# Side-chain swaps in a nanobody against a DUF4926 domain-containing protein

The target was a bacterial DUF4926 domain-containing protein.

Target sequence: MIRELELVVLTQDVPEHGLKAGDLGTVVLIHEAGTGYEVEFATLSGETLAVLTLPADSLRPAATREIAHVREVA

Starting nanobody (VHH), numbered sequentially along the chain: QVQLVESGGGLVRTGGSLRLSCAASGSHFSRLYFKWYRQAPGLQREWIATISSNDFIYYASSVEGRFTGSRENEETVYLYLNNLEPEDTAVYYCEVLVMRERRSYWGQGTQVTVSS

Modelled complex:
């Protein structure tokens, strides 16, 4: 179960916001008993790129032993 | 370290209105997200509203249509309590999510009392 403030990984692209599968976000709100989430995506410097309401099936929790890879945004 | 101050509580008659405010202070370097809760005596704390961005404010069904949130700036939000009923009597708490830290902070609460 995904919790508030947890890191999540996009499983699908969100092209209208320049986001791609694999991008990391942080959960700010859990909707409808976990059917959807509000997620902030930010650069490593802390600039917020987007805050989006996303369906649960477009996200997964980041695993405890995953290493993040970086992608520069346009 | 972020600190929160809730204010605006008080005694009001049934049908009255109040404006609560939540102001964050201290060092931060990320967007703040605010949530409002209340806790009546003998009950569990109840989530009532989340202020995510200027375009999105979410409400619990128990208060939807009567309570209205707003964000004044990056560090201050309001909760307008309208058509208050005795059942709305509670201590109202603000929680702020500090996204870069991935942690939250709580205020000490502000008492709202609604008399018959």
């Amino acid at each position: 179960m995904i919790r508030e403030l947890e890191l999540v990984v996009l499983t699908q692209d969100v092209p209208e916001h320049g986001l791609k599968a694999g991008d990391l976000g942080t959960v700010v709100l859990i909707h409808e008993a976990g059917t959807g989430y509000e997620v902030e995506f930010a650069t490593l410097s802390g600039e917020t790129l987007a805050v989006l309401t996303l369906p649960a099936d477009s996200l997964r929790p980041a695993a405890t032993r995953e290493i993040a890879h970086v992608r520069e945004v346009a | 370290q972020v600190q929160l101050v809730e204010s605006g509580g008080g005694l009001v008659r049934t049908g009255g209105s109040l404006r609560l405010s939540c102001a964050a202070s201290g060092s931060h370097f990320s967007r703040l997200y605010f949530k409002w809760y209340r806790q009546a005596p003998g009950l569990q704390r109840e989530w009532i509203a989340t202020i995510s961005s200027n375009d999105f404010i979410y409400y619990a069904s128990s208060v939807e249509g009567r309570f209205t949130g707003s964000r004044e700036n990056e560090e201050t939000v309001y909760l307008y309590l309208n058509n208050l009923e005795p059942e709305d009597t509670a201590v109202y708490y603000c929680e702020v999510l500090v996204m870069r830290e991935r942690r939250s902070y709580w205020g000490q609460g502000t008492q709202v009392t609604v008399s018959s």

All structures and binding effects were computed rather than measured, and could be mistaken.

## CDR1 and CDR2 against the target's strands

Lysine in place of binder Tyr33 made predicted binding much weaker. The tyrosine had rested against Val28 in a target strand, whereas the lysine candidate could not be placed reliably on the target. A flexible, charged side chain was presumably a poor substitute for a ring over this nonpolar spot.

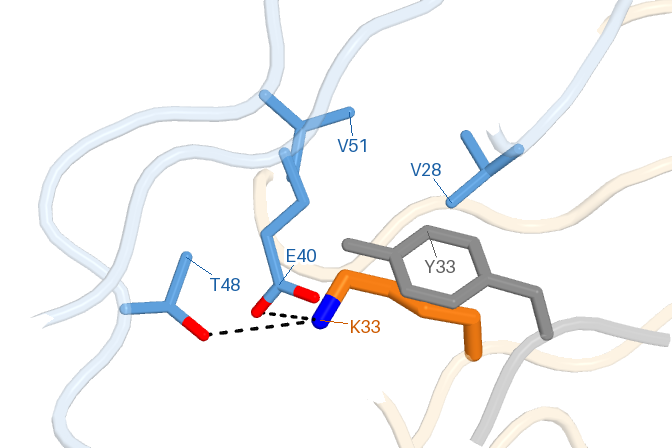
Lysine (orange) in place of binder Tyr33 (gray), with target Val28, Glu40, Thr48 and Val51 (blue). Each close-up shows one of several predicted models, with close polar atoms joined by dashes; the text goes by what most predictions agree on, which may be fewer bonds.

Relative to the running best, still the starting design, glutamine in place of binder Phe56 greatly strengthened the modelled association. The phenylalanine had only grazed target Glu38, and the glutamine only grazed target Val51. Elsewhere, binder Lys35 gained a hydrogen bond to the backbone of target Val28, while binder Thr50 and Met99 lost their packing on target Leu29 and Val28, respectively. The benefit may therefore have come from a shift in how the nanobody sat. The swap was carried forward.

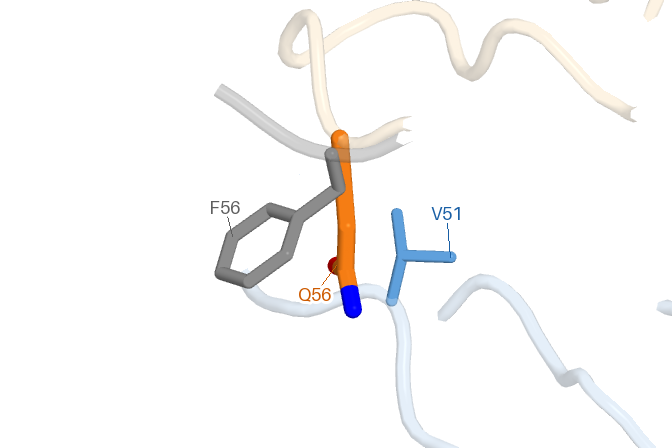
Glutamine in place of binder Phe56 near target Val51, with the earlier binder laid onto the new pose.

With tyrosine in place of binder Lys35 and leucine in place of Ser53, the complex was predicted to form far less readily. The tyrosine kept the hydrogen bond to the backbone of target Val28 but lost the salt bridge with target Glu4, from which binder Leu97 also withdrew. The leucine packed against target Thr48 and Val51, where serine had made little contact. Losing the charge pair plausibly outweighed the added packing, although the swaps were not separated.

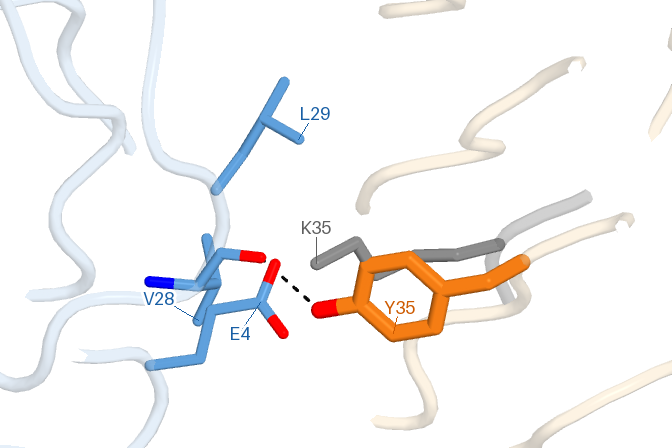
Tyrosine in place of binder Lys35, with target Glu4, Val28 and Leu29.

The candidate with glycine in place of binder Asp55 was expected to bind about as strongly as the running best. Neither residue made a lasting contact from this CDR2 position, consistent with a side chain that contributed little to the interface. Aspartate was retained.

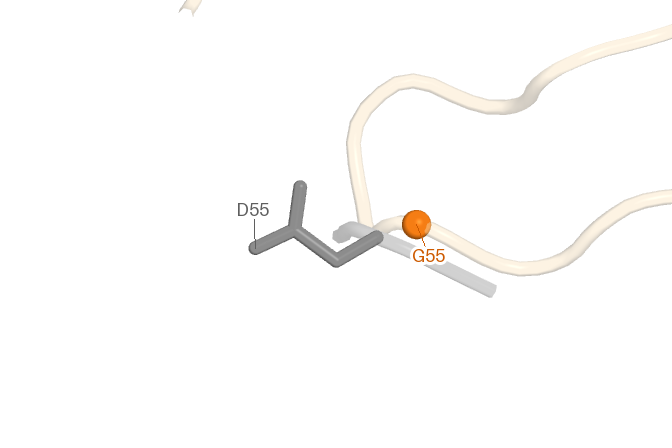
Glycine in place of binder Asp55, with no target residue close enough to be drawn.

Versus the running best, the candidate with tyrosine in place of binder Thr50 was predicted to be the stronger binder. The short threonine had scarcely reached target Val28 and Leu29. Tyrosine lay against both and extended to target Glu38, and binder Met99 regained its contact with target Val28. The ring appeared to cover nonpolar strand surface that threonine had left open. This candidate became the running best.

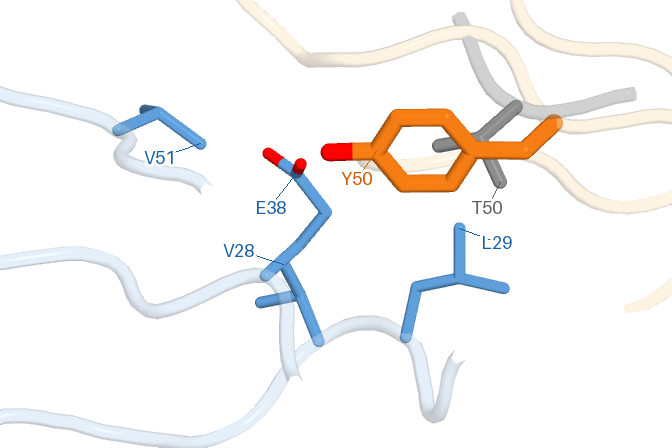
Tyrosine in place of binder Thr50, with target Val28, Leu29, Glu38 and Val51.

Isoleucine in place of binder Ser52 made computed binding far weaker. Serine had no stable target contact in the running best, whereas isoleucine pressed against target Glu38 and Val51, and binder Arg31 and Gln56 gained hydrogen bonds to the target backbone. These gains did not explain the result. One possibility was that a branched, nonpolar group crowded the target glutamate or shielded it from water.

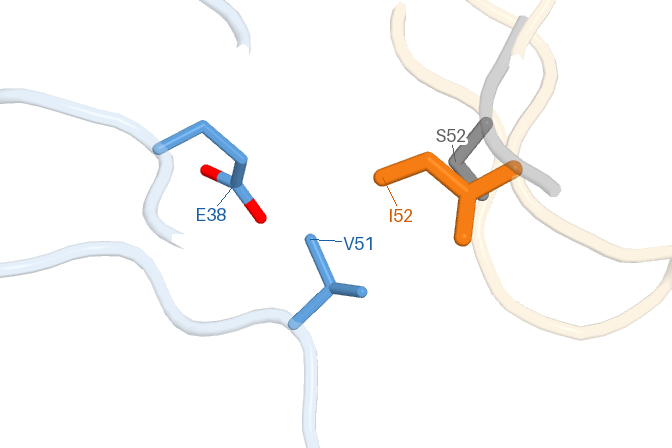
Isoleucine in place of binder Ser52, with target Glu38 and Val51.

Relative to the running best, leucine in place of binder Tyr33 sharply weakened the predicted association. By this stage the tyrosine lay against target Val28, Glu40 and Val51 and formed a hydrogen bond with Glu40. The leucine candidate had no well-defined binding mode. Together with the lysine result, this suggested that the site called for tyrosine's combination of a flat ring and a hydroxyl.

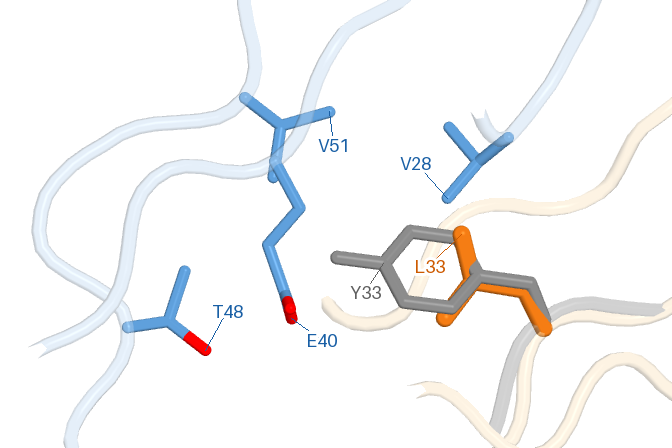
Leucine in place of binder Tyr33, laid onto the earlier design's pose, with target Val28, Glu40, Thr48 and Val51.

## CDR3 and the surroundings of target Glu4

With lysine in place of binder Glu95 and phenylalanine in place of Arg102, the complex was expected to form much less readily. The glutamate had sat near the like charge of target Glu4. The arginine had lain along target Leu7 and Thr26 while donating a hydrogen bond to the backbone of target Leu5. Although reversing the charge at position 95 looked electrostatically attractive, no dependable arrangement of the complex emerged, and the loss could not be assigned to either swap.

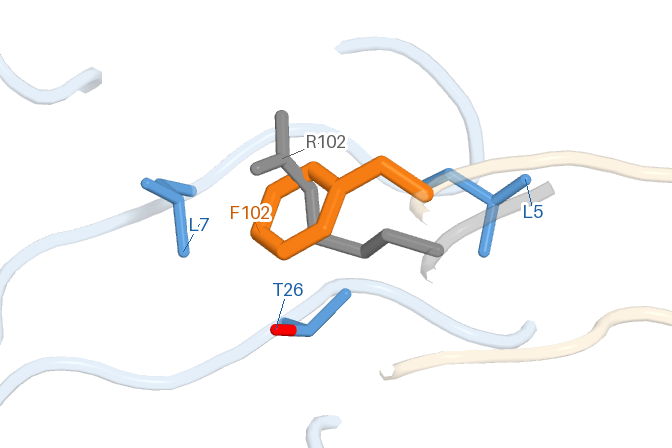
Phenylalanine in place of binder Arg102, laid onto the earlier design's pose, with target Leu5, Leu7 and Thr26.

The candidate with lysine in place of binder Arg102 and methionine in place of Arg103 was predicted to bind far less strongly. Lysine kept the positive charge and formed a hydrogen bond with target Thr26, but gave up the arginine's packing and its bond to the backbone of target Leu5. Binder position 103 merely brushed that leucine with either side chain. Charge alone may have been insufficient at position 102, though the second swap could also have contributed.

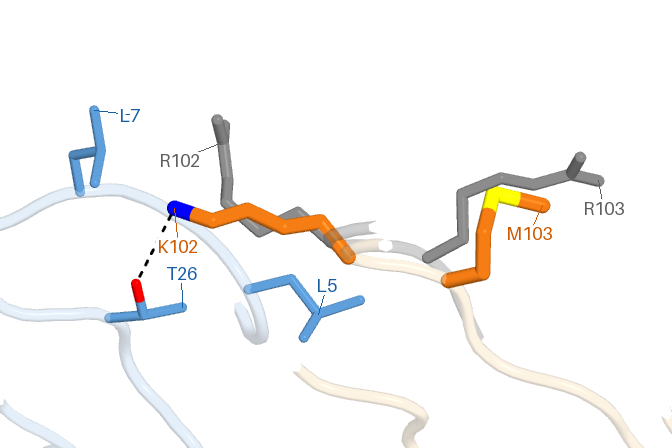
Lysine in place of binder Arg102 and methionine in place of Arg103, with target Leu5, Leu7 and Thr26.

Versus the running best, the candidate with valine in place of binder Lys35 was modelled as much the weaker binder. The lysine had formed a salt bridge with target Glu4, bonded to the backbone of target Val28 and leaned on target Leu29. Valine maintained none of these contacts. As in the earlier tyrosine candidate, the charge pair was missing, which pointed to a need for a long, positive side chain.

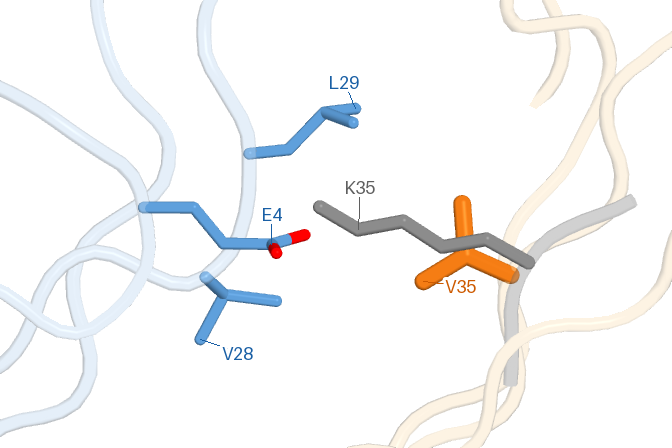
Valine in place of binder Lys35, with target Glu4, Val28 and Leu29.

Valine in place of binder Arg102 made predicted binding much weaker. The candidate could not be positioned on the target with any certainty. Valine has neither the reach that let arginine span target Leu7 and Thr26 nor a side-chain donor for the backbone of target Leu5. This single swap supported a role for arginine that the paired swaps had only suggested.

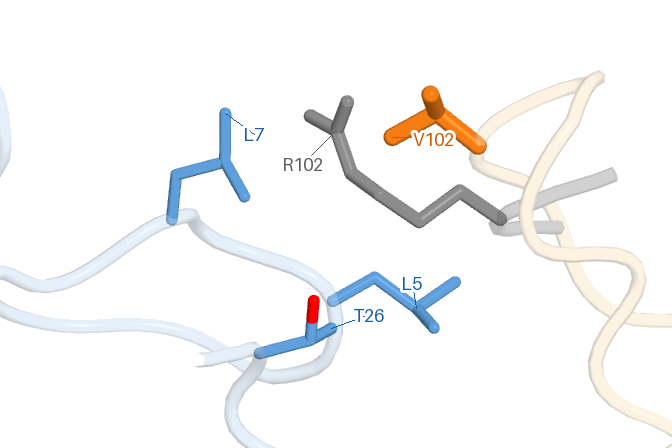
Valine in place of binder Arg102, with target Leu5, Leu7 and Thr26.

Relative to the running best, glycine in place of binder Glu95 greatly weakened the computed association. The like charge beside target Glu4 disappeared, but glycine offered no contact of its own. Binder Arg31 also lost its salt bridge with target Glu40, and binder Leu97 and Arg102 lost their packing on target Glu4 and Thr26, respectively. A flexible glycine at the base of CDR3 may have unsettled the wider binding surface.

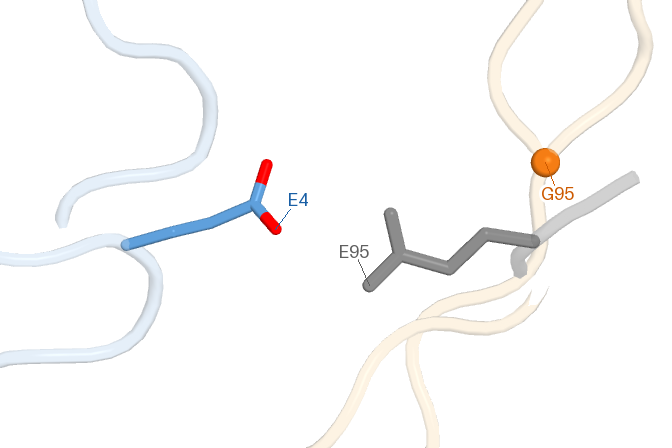
Glycine in place of binder Glu95, with target Glu4.

With tyrosine in place of binder Arg103, the complex was predicted to form far less readily. Both side chains only skimmed target Leu5, so local contacts offered no explanation. Farther away, binder Arg100 gained a hydrogen bond to the backbone of target Ser45, while binder Arg31 lost its hold on target Glu40 and Gly46. The cost may thus have been indirect.

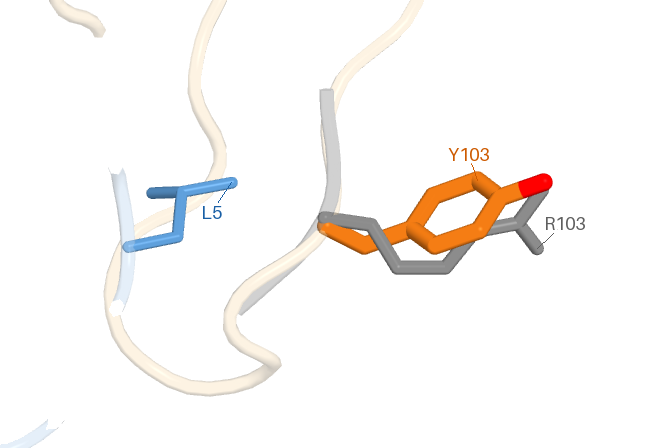
Tyrosine in place of binder Arg103, with target Leu5.

## Binder loops near target Glu40 and Thr48

The candidate with lysine in place of binder Arg31 was expected to bind much less strongly. This CDR1 arginine had paired with target Glu40 and rested on Gly46 in a target loop. Lysine settled against target Thr48 instead, and binder Arg102 lost its packing on target Thr26. Since the charge was unchanged, the reach and broad guanidinium group of arginine seemed to matter for the salt bridge.

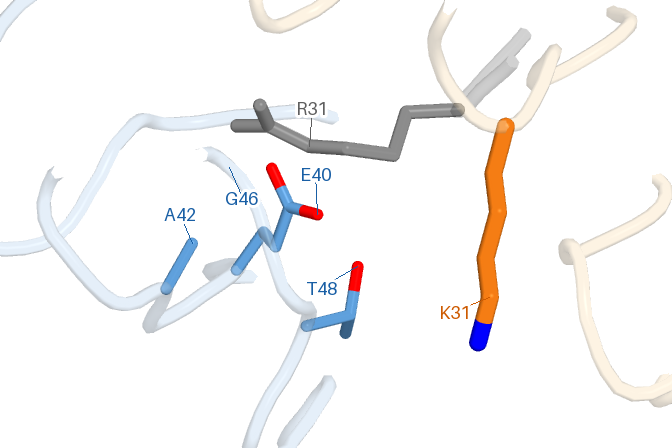
Lysine in place of binder Arg31, with target Glu40, Ala42, Gly46 and Thr48.

Versus the running best, the candidate with proline in place of binder Asn54 and leucine in place of Met99 was predicted to be by far the weaker binder. Leucine preserved the methionine's contacts with target Thr26, Val28 and Glu40 and added target Leu5, while proline lost the asparagine's faint contact with target Val51. Binder Arg31 disengaged from target Glu40 and Gly46, and binder Arg102 from target Thr26. Either a constrained CDR2 backbone or a branched side chain at position 99 could have caused these losses.

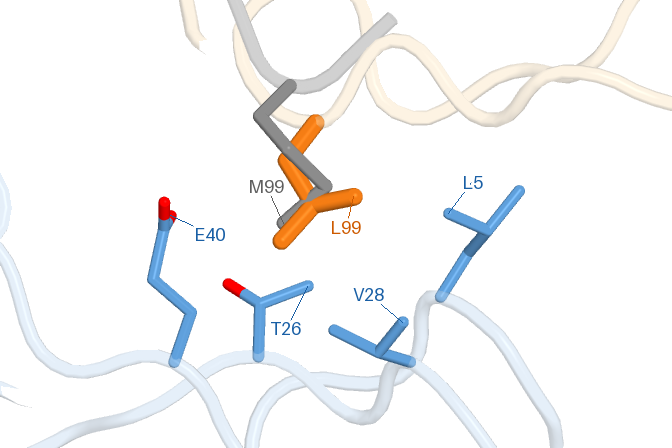
Leucine in place of binder Met99, with target Leu5, Thr26, Val28 and Glu40.

Serine in place of binder Phe29, together with leucine in place of Asn54, made predicted binding stronger. Binder position 29 had no persistent target contact before or after. The leucine lay against target Thr48 and Val51, where asparagine had hardly reached the valine. Binder Gln56 also gained a hydrogen bond to that valine's backbone, and binder Met99 gained contact with target Leu5. Covering the methyl-bearing threonine and valine was a plausible source of the improvement, but neither swap was tested alone. Both were carried forward.

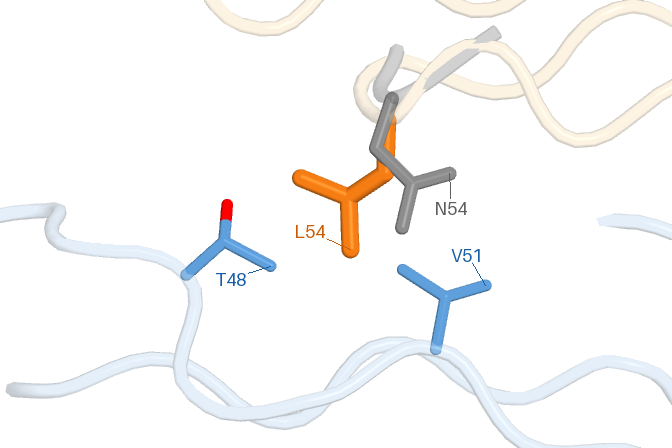
Leucine in place of binder Asn54, with target Thr48 and Val51.

## Side chains facing target Glu38 and Leu5

Relative to the running best, lysine in place of binder Arg31 with tryptophan in place of Tyr58 greatly weakened the modelled association. The tyrosine had contacted target Glu38, whereas tryptophan spread across target Leu29, His31, Glu38 and Thr53 and formed a hydrogen bond with Glu38. Lysine, however, lost the salt bridge with target Glu40, and binder Leu54 and Met99 slipped off target Thr48 and Leu5, respectively. The lysine swap had already been costly alone, so the tryptophan's own effect remained unresolved.

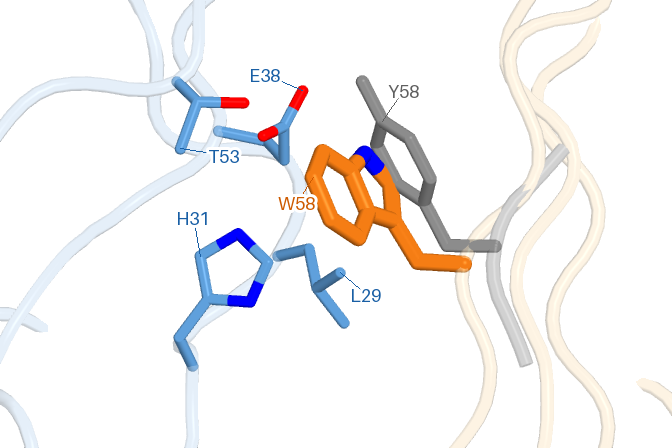
Tryptophan in place of binder Tyr58, with target Leu29, His31, Glu38 and Thr53.

With phenylalanine in place of both binder Leu97 and Ser104, the complex was expected to form much less readily. The leucine had nestled against target Glu4, Leu5 and Val28, and the serine had only lightly met target Glu4 and Leu5. No trustworthy bound structure was obtained. The rings may have overfilled this part of the interface, although their individual effects could not be distinguished.

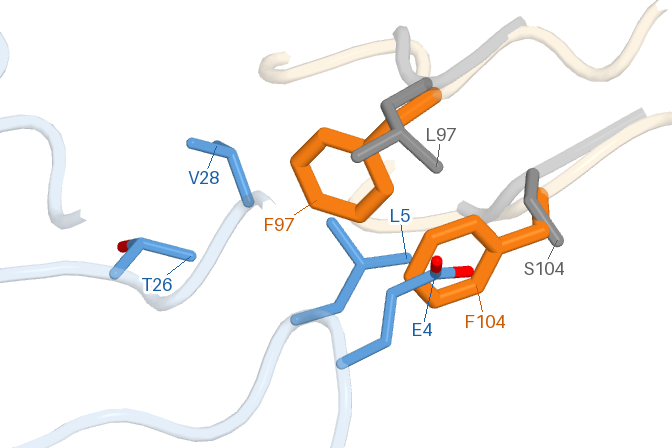
Phenylalanine in place of binder Leu97 and Ser104, laid onto the earlier design's pose, with target Glu4, Leu5, Thr26 and Val28.

## The interface as a whole

The best design overall carried serine in place of Phe29, tyrosine in place of Thr50, leucine in place of Asn54 and glutamine in place of Phe56. It was predicted to bind far more strongly than the starting nanobody, and its interface was modelled with confidence.

Final sequence: QVQLVESGGGLVRTGGSLRLSCAASGSHSSRLYFKWYRQAPGLQREWIAYISSLDQIYYASSVEGRFTGSRENEETVYLYLNNLEPEDTAVYYCEVLVMRERRSYWGQGTQVTVSS

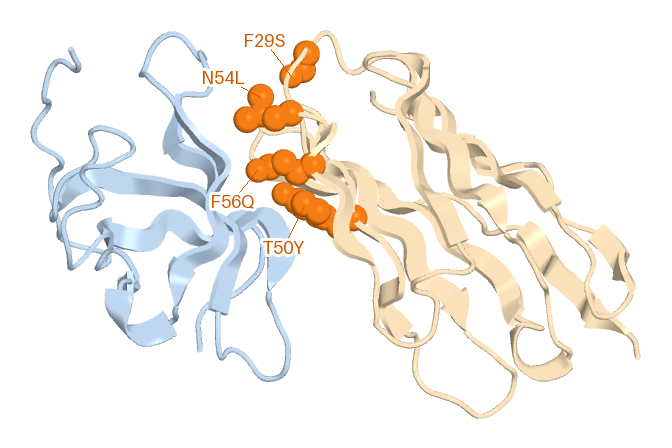
The final complex, with the target in pale blue, the binder in pale orange and the side chains that differ from the start as orange spheres.

The predictions favored a binder that covered the target's nonpolar strand surface and paired with the acidic residues beside it. Coverage of target Val28 and its neighbors came from aromatic Tyr33 and Tyr50 and nonpolar Leu97 and Met99 on the binder. Long, positive binder side chains supplied the anchors: Lys35 for target Glu4, Arg31 for target Glu40, and Arg102 for target Leu5, Leu7 and Thr26. The predictions also preferred glutamine to phenylalanine at binder position 56, and favored leucine at 54, facing target Thr48 and Val51, when accompanied by serine at 29.

They disfavored every tested replacement of binder Arg31, Tyr33, Lys35 or Arg102, even lysine for arginine, as well as paired phenylalanines at 97 and 104. Isoleucine at 52, glycine at 95 and tyrosine at 103 were also disfavored, although the original residues showed little favorable contact. Added packing went with better predicted binding only in candidates that kept the existing salt bridges to target Glu4 and Glu40.